# Shaping a minibinder for a Paramagnetospirillum chemotaxis protein

The target is a chemotaxis signal transduction protein from Paramagnetospirillum, possibly just one domain of it: MKAEASLPVVTFRAAGVRFALPARQVVAMRPLGDAPSAAAAVEDLLGLPREAPPACLLHLRIRDTEMTVQVSGEVAMRQLPATSIHPLPPLVAACSRLKGLSAVALDEAGMIILIEPARL

The starting binder has 71 residues: QEMSEDDKEKRKIAKDALKPFVDFIVGDSVSEEELKKMAEELFEELAKKAGLDELLDALQKAVKSMKEAAQ

A model of the two together, with the target as the first chain:
Amino acid sequence: MKAEASLPVVTFRAAGVRFALPARQVVAMRPLGDAPSAAAAVEDLLGLPREAPPACLLHLRIRDTEMTVQVSGEVAMRQLPATSIHPLPPLVAACSRLKGLSAVALDEAGMIILIEPARL
Amino acid sequence: QEMSEDDKEKRKIAKDALKPFVDFIVGDSVSEEELKKMAEELFEELAKKAGLDELLDALQKAVKSMKEAAQ
């Protein structure tokens, strides 16, 4: 019949909440290792407190540019069913303090906040 | 539009569980009345595709995770 629709994403955790980025915009992911990095922490870009040391670098493609961010939570690749993705109600969207918030998703472990990197 | 008393209670619990999520998204800049209204609107959006029991379970897990991180 009809093929199931899903969105490939990279998930991470920040400030106790799971976030997702479209995987097509994640060019590379690598462990931070021992070397320091000058890349911005994702929490700083989102306006969130940093509660854990960074563990991974994500290389993001945003239109014609690239941006590298440090993430500290569990980083994983996943497929989000399209049926699990919900638009924000207008009032919530209008009042959001989170840059780049595009949608929310619900799975068996709770909620995931979807971020559009171009709006960071 | 009558619901069972059990369903009414589950909806109330789910909406209350959504308030911390909405507070996380909007921060301190909204009144308690606005926060409650936003949580109700988000609940209605999520309930379009999820069963009430499934939604409640997922929300309670998410709130637990948020509380653990916030200490």

The site is largely nonpolar. The binder's helix 1 meets target V17, F19, L48, I113 and the loop around R97. Helix 2 runs along the target stretch from T83 to C95, and helix 3 faces target L106 to M111 and R13 to V17.

Every structure and binding outcome here is a computed prediction, and none comes from an assay. Each candidate makes substitutions in the running best and is compared with it. Only predicted improvements are carried forward.

## The interface and its surroundings

Q: If we introduce P20K, should we expect the binder to improve?

A: Yes, improvement is expected, and this becomes the running best. Neither residue makes lasting contact with the target. Proline lacks a backbone NH, so replacing it may steady helix 1 next to the binder's F21 and F24. Contacts elsewhere shift a little, with the binder's L46 now reaching target L106.

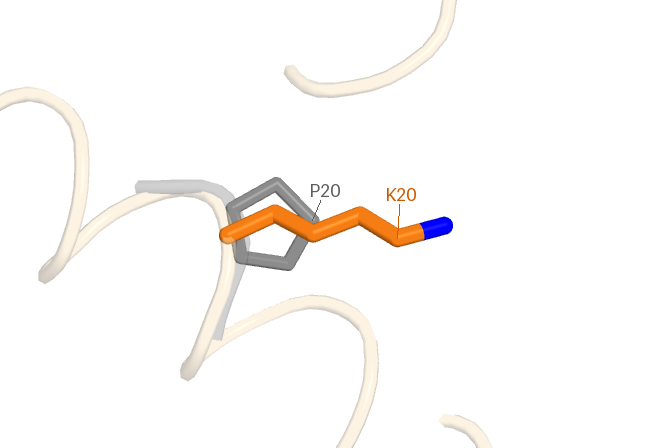
P20K has no target residue near enough to draw; close-ups show old side chains in gray, new ones in orange and target residues in blue. These views use one predicted model apiece and draw its polar contacts as dashes; the discussion ignores those that don't recur across predictions.

Q: True or false: V26S/E41M/L42Y changes predicted binding very little.

A: False; predicted binding deteriorates sharply. The binder's S26 trades packing on target C95 for a backbone hydrogen bond to R97. Its M41 adds target L91, while Y42 adds L88 and a hydrogen bond to the H86 backbone. However, the binder's F24 loses target A15, F19 and I113, which may outweigh those gains.

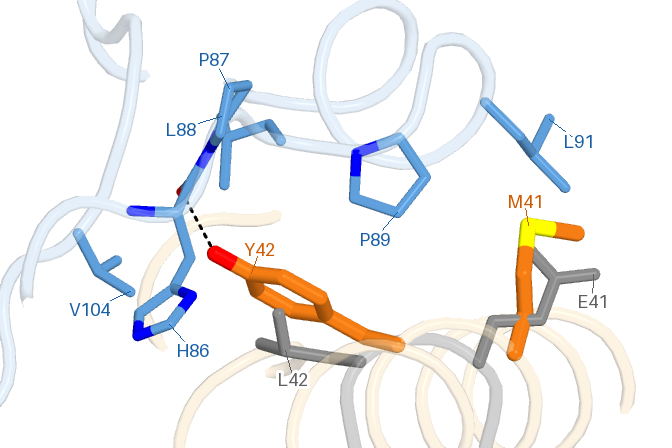
L42Y and E41M beside target H86, L88, P89 and L91.

Q: Is modelled binding tighter or looser after D6E/A62S?

A: Tighter, in the model, so both are kept. Position 6 stays off the target. The binder's S62 touches target M111 as alanine did and adds a hydrogen bond to its backbone. A small hydroxyl suits an accessible backbone group, making this the likelier cause, though it is not tested alone.

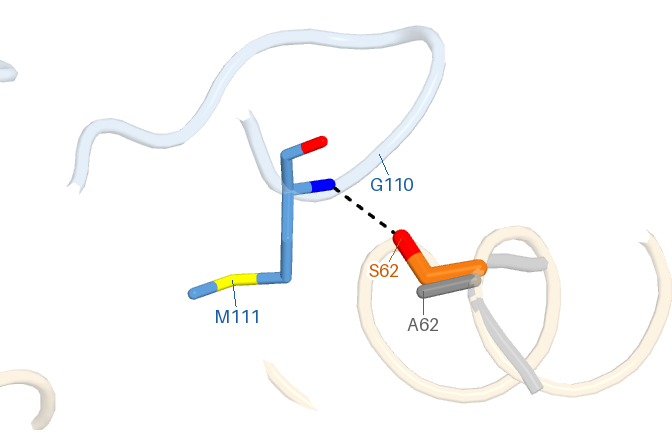
A62S beside target G110 and M111.

Q: Can you tell me whether M38S/E54D is predicted to make the binder less sticky toward the target?

A: Yes, less sticky is the prediction. The binder's M38 covers target L91, V92 and C95, whereas short, polar serine only grazes that area. Position 54 also loses its faint touch on target L106. Uncovering the nonpolar patch is probably the larger cost.

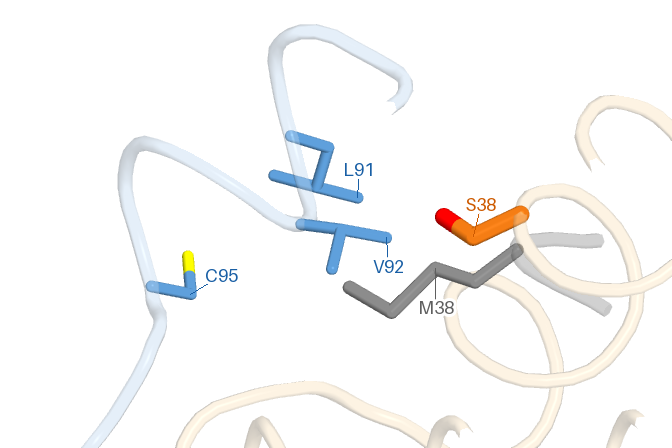
M38S facing target L91, V92 and C95.

## Around target H86 and L106

Q: Does A17L/K49R/A58V make this a better binder in the model?

A: Yes, it is predicted to, and all three carry forward. The binder's R49 keeps lysine's packing on target T83 and H86, adding hydrogen bonds to H86 and the T83 and I85 backbone. Its V58 adds target M111 to L106 and G110. Its L17 has no lasting target contact but may favor the helix. The credit cannot be divided.

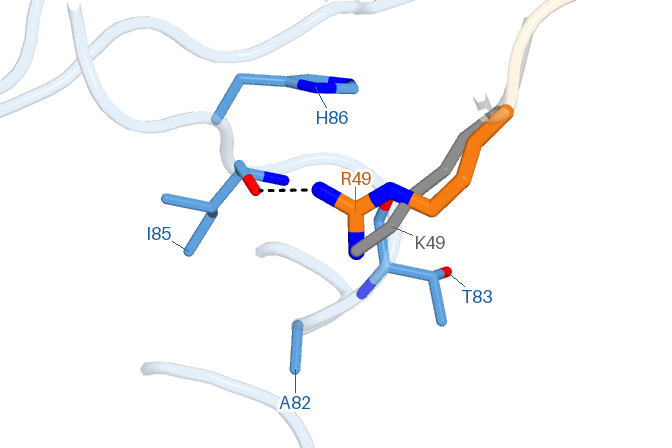
K49R beside target A82, T83, I85 and H86.

Q: Is the binder predicted to be worse after L55F than the running best?

A: Yes, it is predicted to bind much worse. Phenylalanine still rests against target L106, as leucine did, but the binder's nearby V58 loses target L106 and M111. The larger, rigid ring seems to disturb how helix 3 sits.

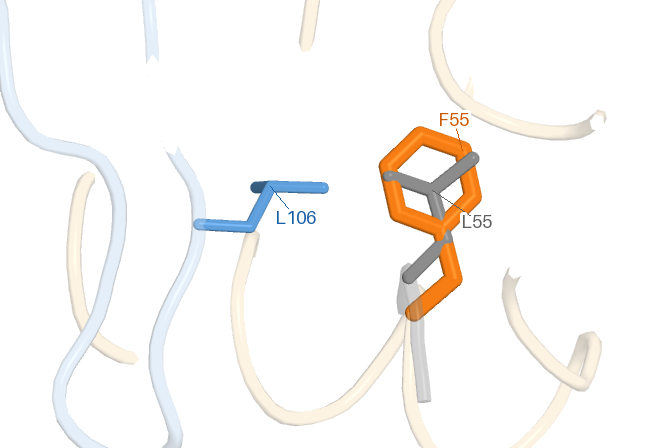
L55F beside target L106.

Q: If we introduce S29I/L46Y, should we expect an improvement?

A: No, expect a decline. The binder's I29 makes fuller contact with target C95 than serine did. Its Y46 exchanges target L106 for V104 and hydrogen-bonds to the P87 backbone. Meanwhile its E45 loses a hydrogen bond to target H86 and packing on H86 and P87, suggesting that tyrosine crowds this spot.

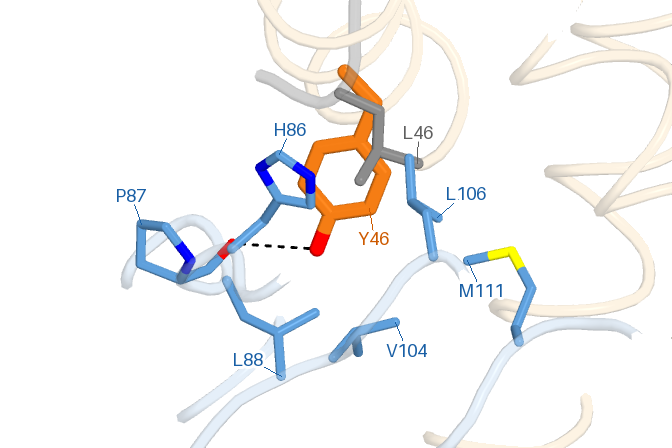
L46Y among target H86, P87, V104, L106 and M111.

Q: True or false: L46T leaves computed binding almost unchanged.

A: False; computed binding deteriorates. Threonine keeps target H86 and L106 but falls short of M111, and the binder's R49 stops packing against H86. Together with the tyrosine result, this suggests that position 46 suits a medium-sized nonpolar side chain.

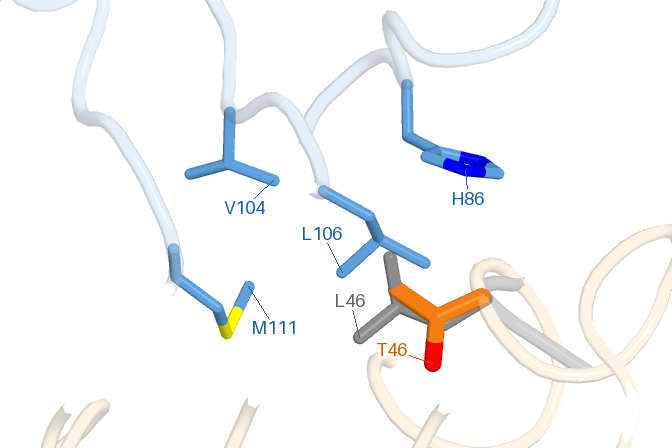
L46T near target H86, V104, L106 and M111.

## Helix 1 and the surface beneath it

Q: Should we expect tighter or looser binding after F24L?

A: Much looser, by prediction. The binder's F24 fills a pocket formed by target A15, V17, F19, L48 and I113. Leucine keeps the backbone hydrogen bond to target R97 but packs only against V17 and L48. Being nonpolar is apparently not enough, because the side chain must also match the pocket's shape.

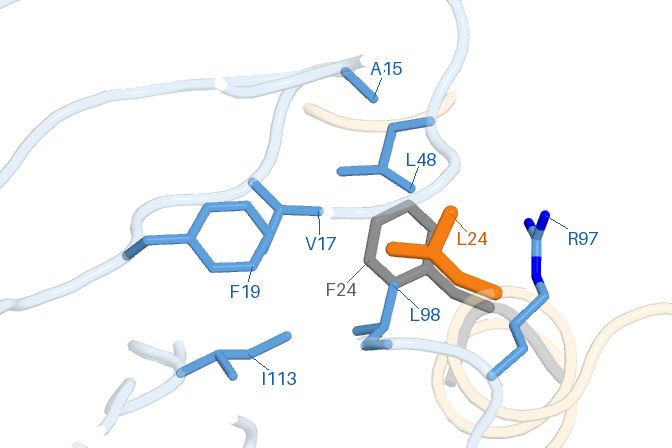
F24L among target A15, V17, F19, L48 and I113.

Q: With F21V/V26S, does the modelled binder become less sticky?

A: Yes, it is modelled as less sticky. The binder's F21 spans target V104, M111 and I113, while valine reaches only M111. Its S26 merely brushes target C95, where valine sat snugly. New hydrogen bonds from the binder's G27 and E41 to the target backbone do not appear to repay the lost packing.

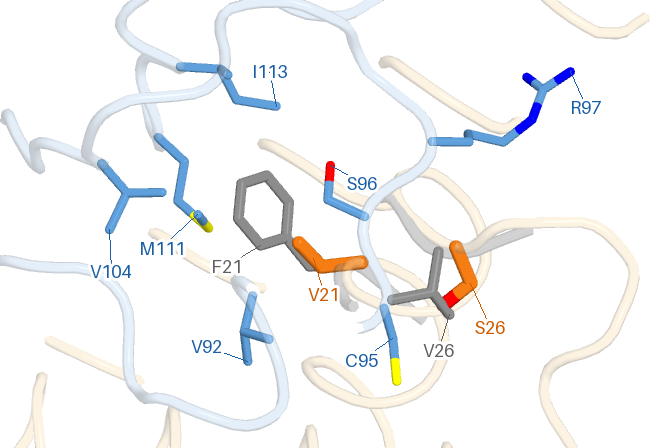
F21V and V26S with target C95, R97, V104, M111 and I113.

Q: Does V26Q/E41I make for a better binder, as computed?

A: No, a far worse one is predicted. Positions 26 and 41 still touch target C95 and P89, respectively, so their own contacts explain little. The binder's F24, however, loses target F19 and I113, as it did with V26S/E41M/L42Y. Helix 1 may have shifted.

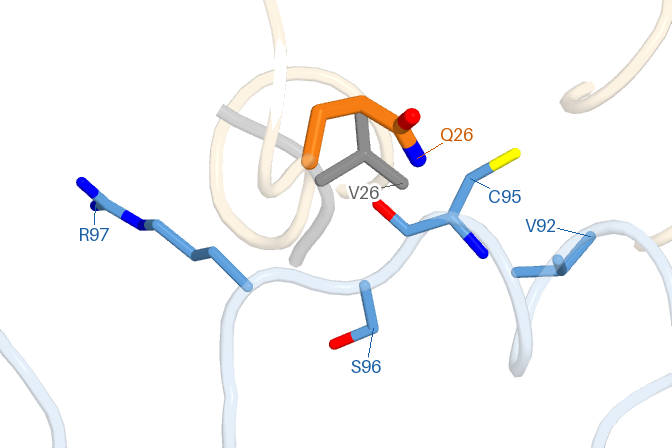
V26Q near target V92, C95, S96 and R97.

## The ends and edges of the site

Q: Is predicted binding worse after R49K/D57N than in the running best?

A: No, it is predicted to be about the same, and the running best stays. The binder's K49 still lies against target H86 but gives up T83 and arginine's hydrogen bonds. Position 57 skims target E108 either way. Those hydrogen bonds may therefore be worth less than they look.

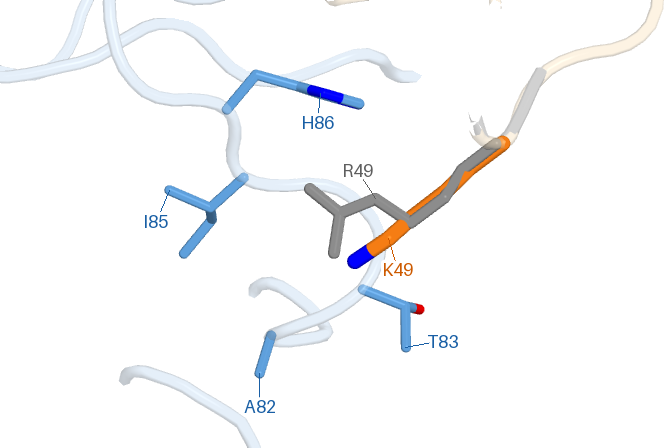
R49K beside target A82, T83, I85 and H86.

Q: If we introduce F24W/M66L, should we expect the binder to improve?

A: No, a decline is expected. The binder's W24 gains target L98 but loses A15 and F19, so the bigger ring seems to fit the pocket differently rather than fill it better. Its L66 only grazes target V17, which methionine contacted more fully. Either substitution could contribute.

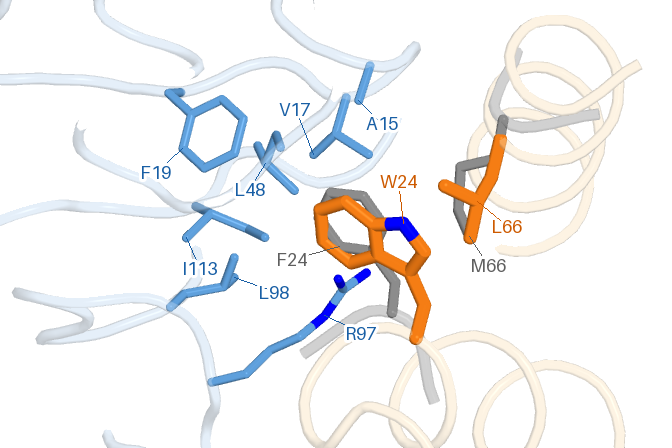
F24W among target A15, V17, F19, L48, L98 and I113.

Q: True or false: S4T/E41A makes little difference to modelled binding.

A: False; modelled binding weakens. Position 4 stays away from the target, and the binder's A41 still touches target P89. Elsewhere, the binder's F21, V58 and S62 lose packing on target V104, L106 and M111, respectively. The contacts do not reveal why.

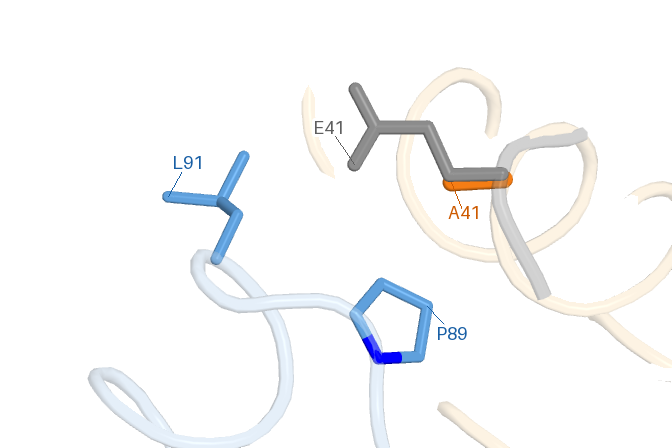
E41A beside target P89 and L91.

Q: Is the prediction tighter or looser after D57H/S65H/M66G?

A: Looser binding is predicted. The binder's H65 loses serine's hydrogen bonds to target R13 and the G16 backbone. Its G66 has no side chain to lay against target V17 and may loosen the helix. Position 57 remains marginal, while the binder's E45 loses packing on target H86 and P87.

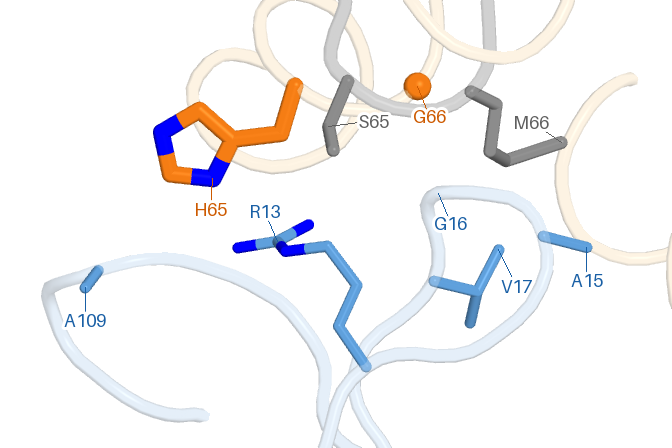
S65H and M66G near target R13, G16, V17 and A109.

## Across the binder's helices

Q: Can you tell me whether L46Y/R49F/A69V is expected to make the binder less sticky?

A: Yes, far less sticky in the model. The binder's Y46 loses target M111, and its F49 touches H86 without arginine's hydrogen bonds. As in the earlier Y46 candidate, its E45 loses contacts with target H86 and P87. Position 69 moves from target A15 to L48, P49 and R97, suggesting that the end of helix 3 rearranges.

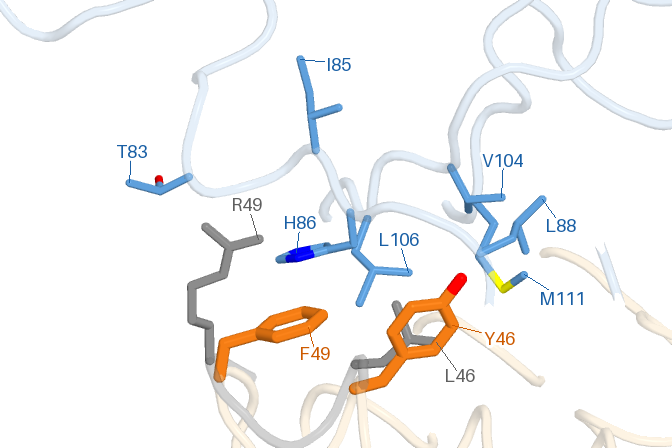
L46Y and R49F near target T83, I85, H86, L106 and M111.

Q: Does R49K/V58A/S62T make this a better binder by prediction?

A: No, predicted binding is essentially no different, so these are not kept. The binder's K49 again lacks arginine's hydrogen bonds, and its A58 loses target M111. Its T62 preserves the hydrogen bond to the M111 backbone. With positions 49 and 58 restored at no evident cost, the earlier gain may owe something to A17L, though no candidate isolates it.

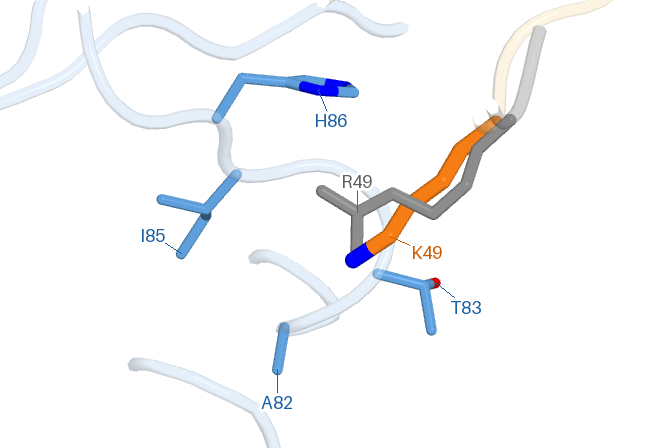
R49K with target A82, T83, I85 and H86.

Q: Is the binder computed to be worse after F21L/E41L?

A: Yes, it is computed to bind worse. The binder's L41 adds target L91, but its L21, like valine before, loses V104 and I113. Its L46, V58 and L59 also lose target M111. The ring at position 21 may help organize this whole nonpolar cluster.

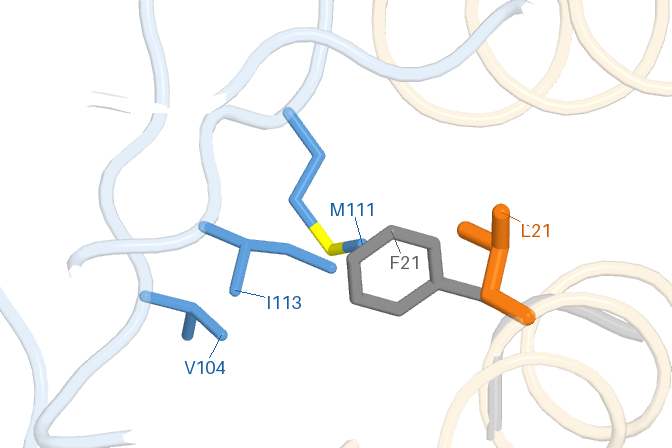
F21L facing target V104, M111 and I113.

Q: If we introduce I25P/E41R/L42M, should we expect an improvement?

A: No, expect a steep decline. The complex cannot be modelled with confidence, so the new contacts are unknown. In the running best, the binder's I25 rests on target V92 and S96 and shares a backbone hydrogen bond with R97, while positions 41 and 42 touch P89. Proline could distort that backbone, but the other substitutions may also matter.

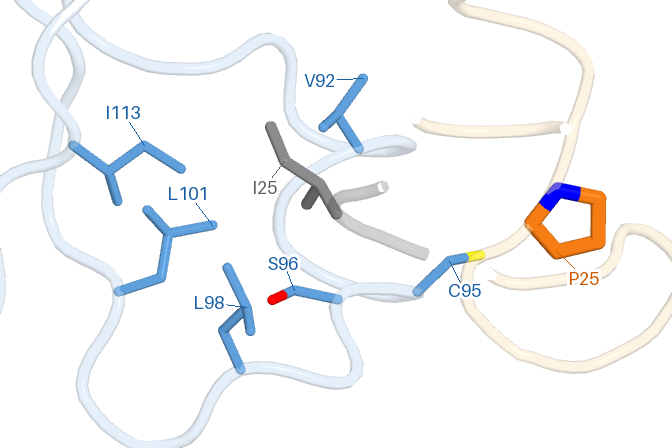
I25P, laid onto the earlier design's pose, near target V92, C95, S96, L98, L101 and I113.

## What this target wants

The overall best design carries D6E/A17L/P20K/K49R/A58V/A62S. It is predicted to bind far better than the start, with a confidently modelled interface.

Its sequence is: QEMSEEDKEKRKIAKDLLKKFVDFIVGDSVSEEELKKMAEELFEELAKRAGLDELLDVLQKSVKSMKEAAQ

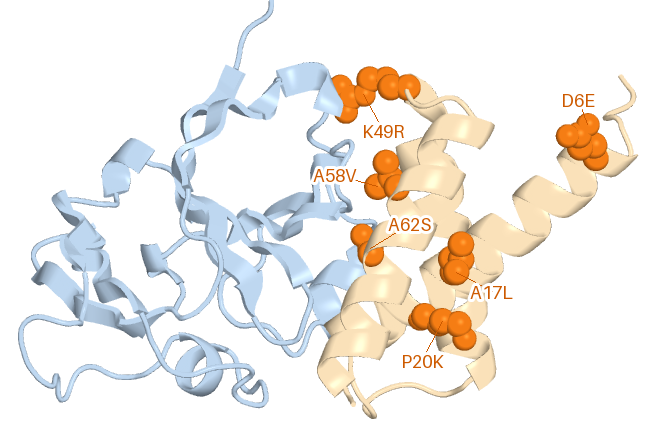
The whole final complex, with the target in pale blue, the binder in pale orange and side chains that differ from the start as orange spheres.

The predictions favor a closely fitted nonpolar core. The binder's F24 fills the pocket around target V17, F19 and I113, and its F21 spans V104, M111 and I113. Leucine suits binder positions 46 and 55, beside target L106. The binder's I25, V26 and M38 cover the patch from target L91 to S96, although their support comes only from combined substitutions.

For polar contacts, the predictions favor a small hydroxyl at binder position 62 to meet the target's M111 backbone, S65 toward target R13, and an undisturbed E45 against target H86. Arginine or lysine appears to serve at binder position 49, and valine or alanine at 58. E41 seems best retained, since every candidate replacing it fares worse, though always with other changes.

The predictions argue against proline within helix 1, aromatic rings at binder positions 46 and 55, and shrinking the core side chains. They also discourage gaining a contact at the edge if it unseats the binder's F24.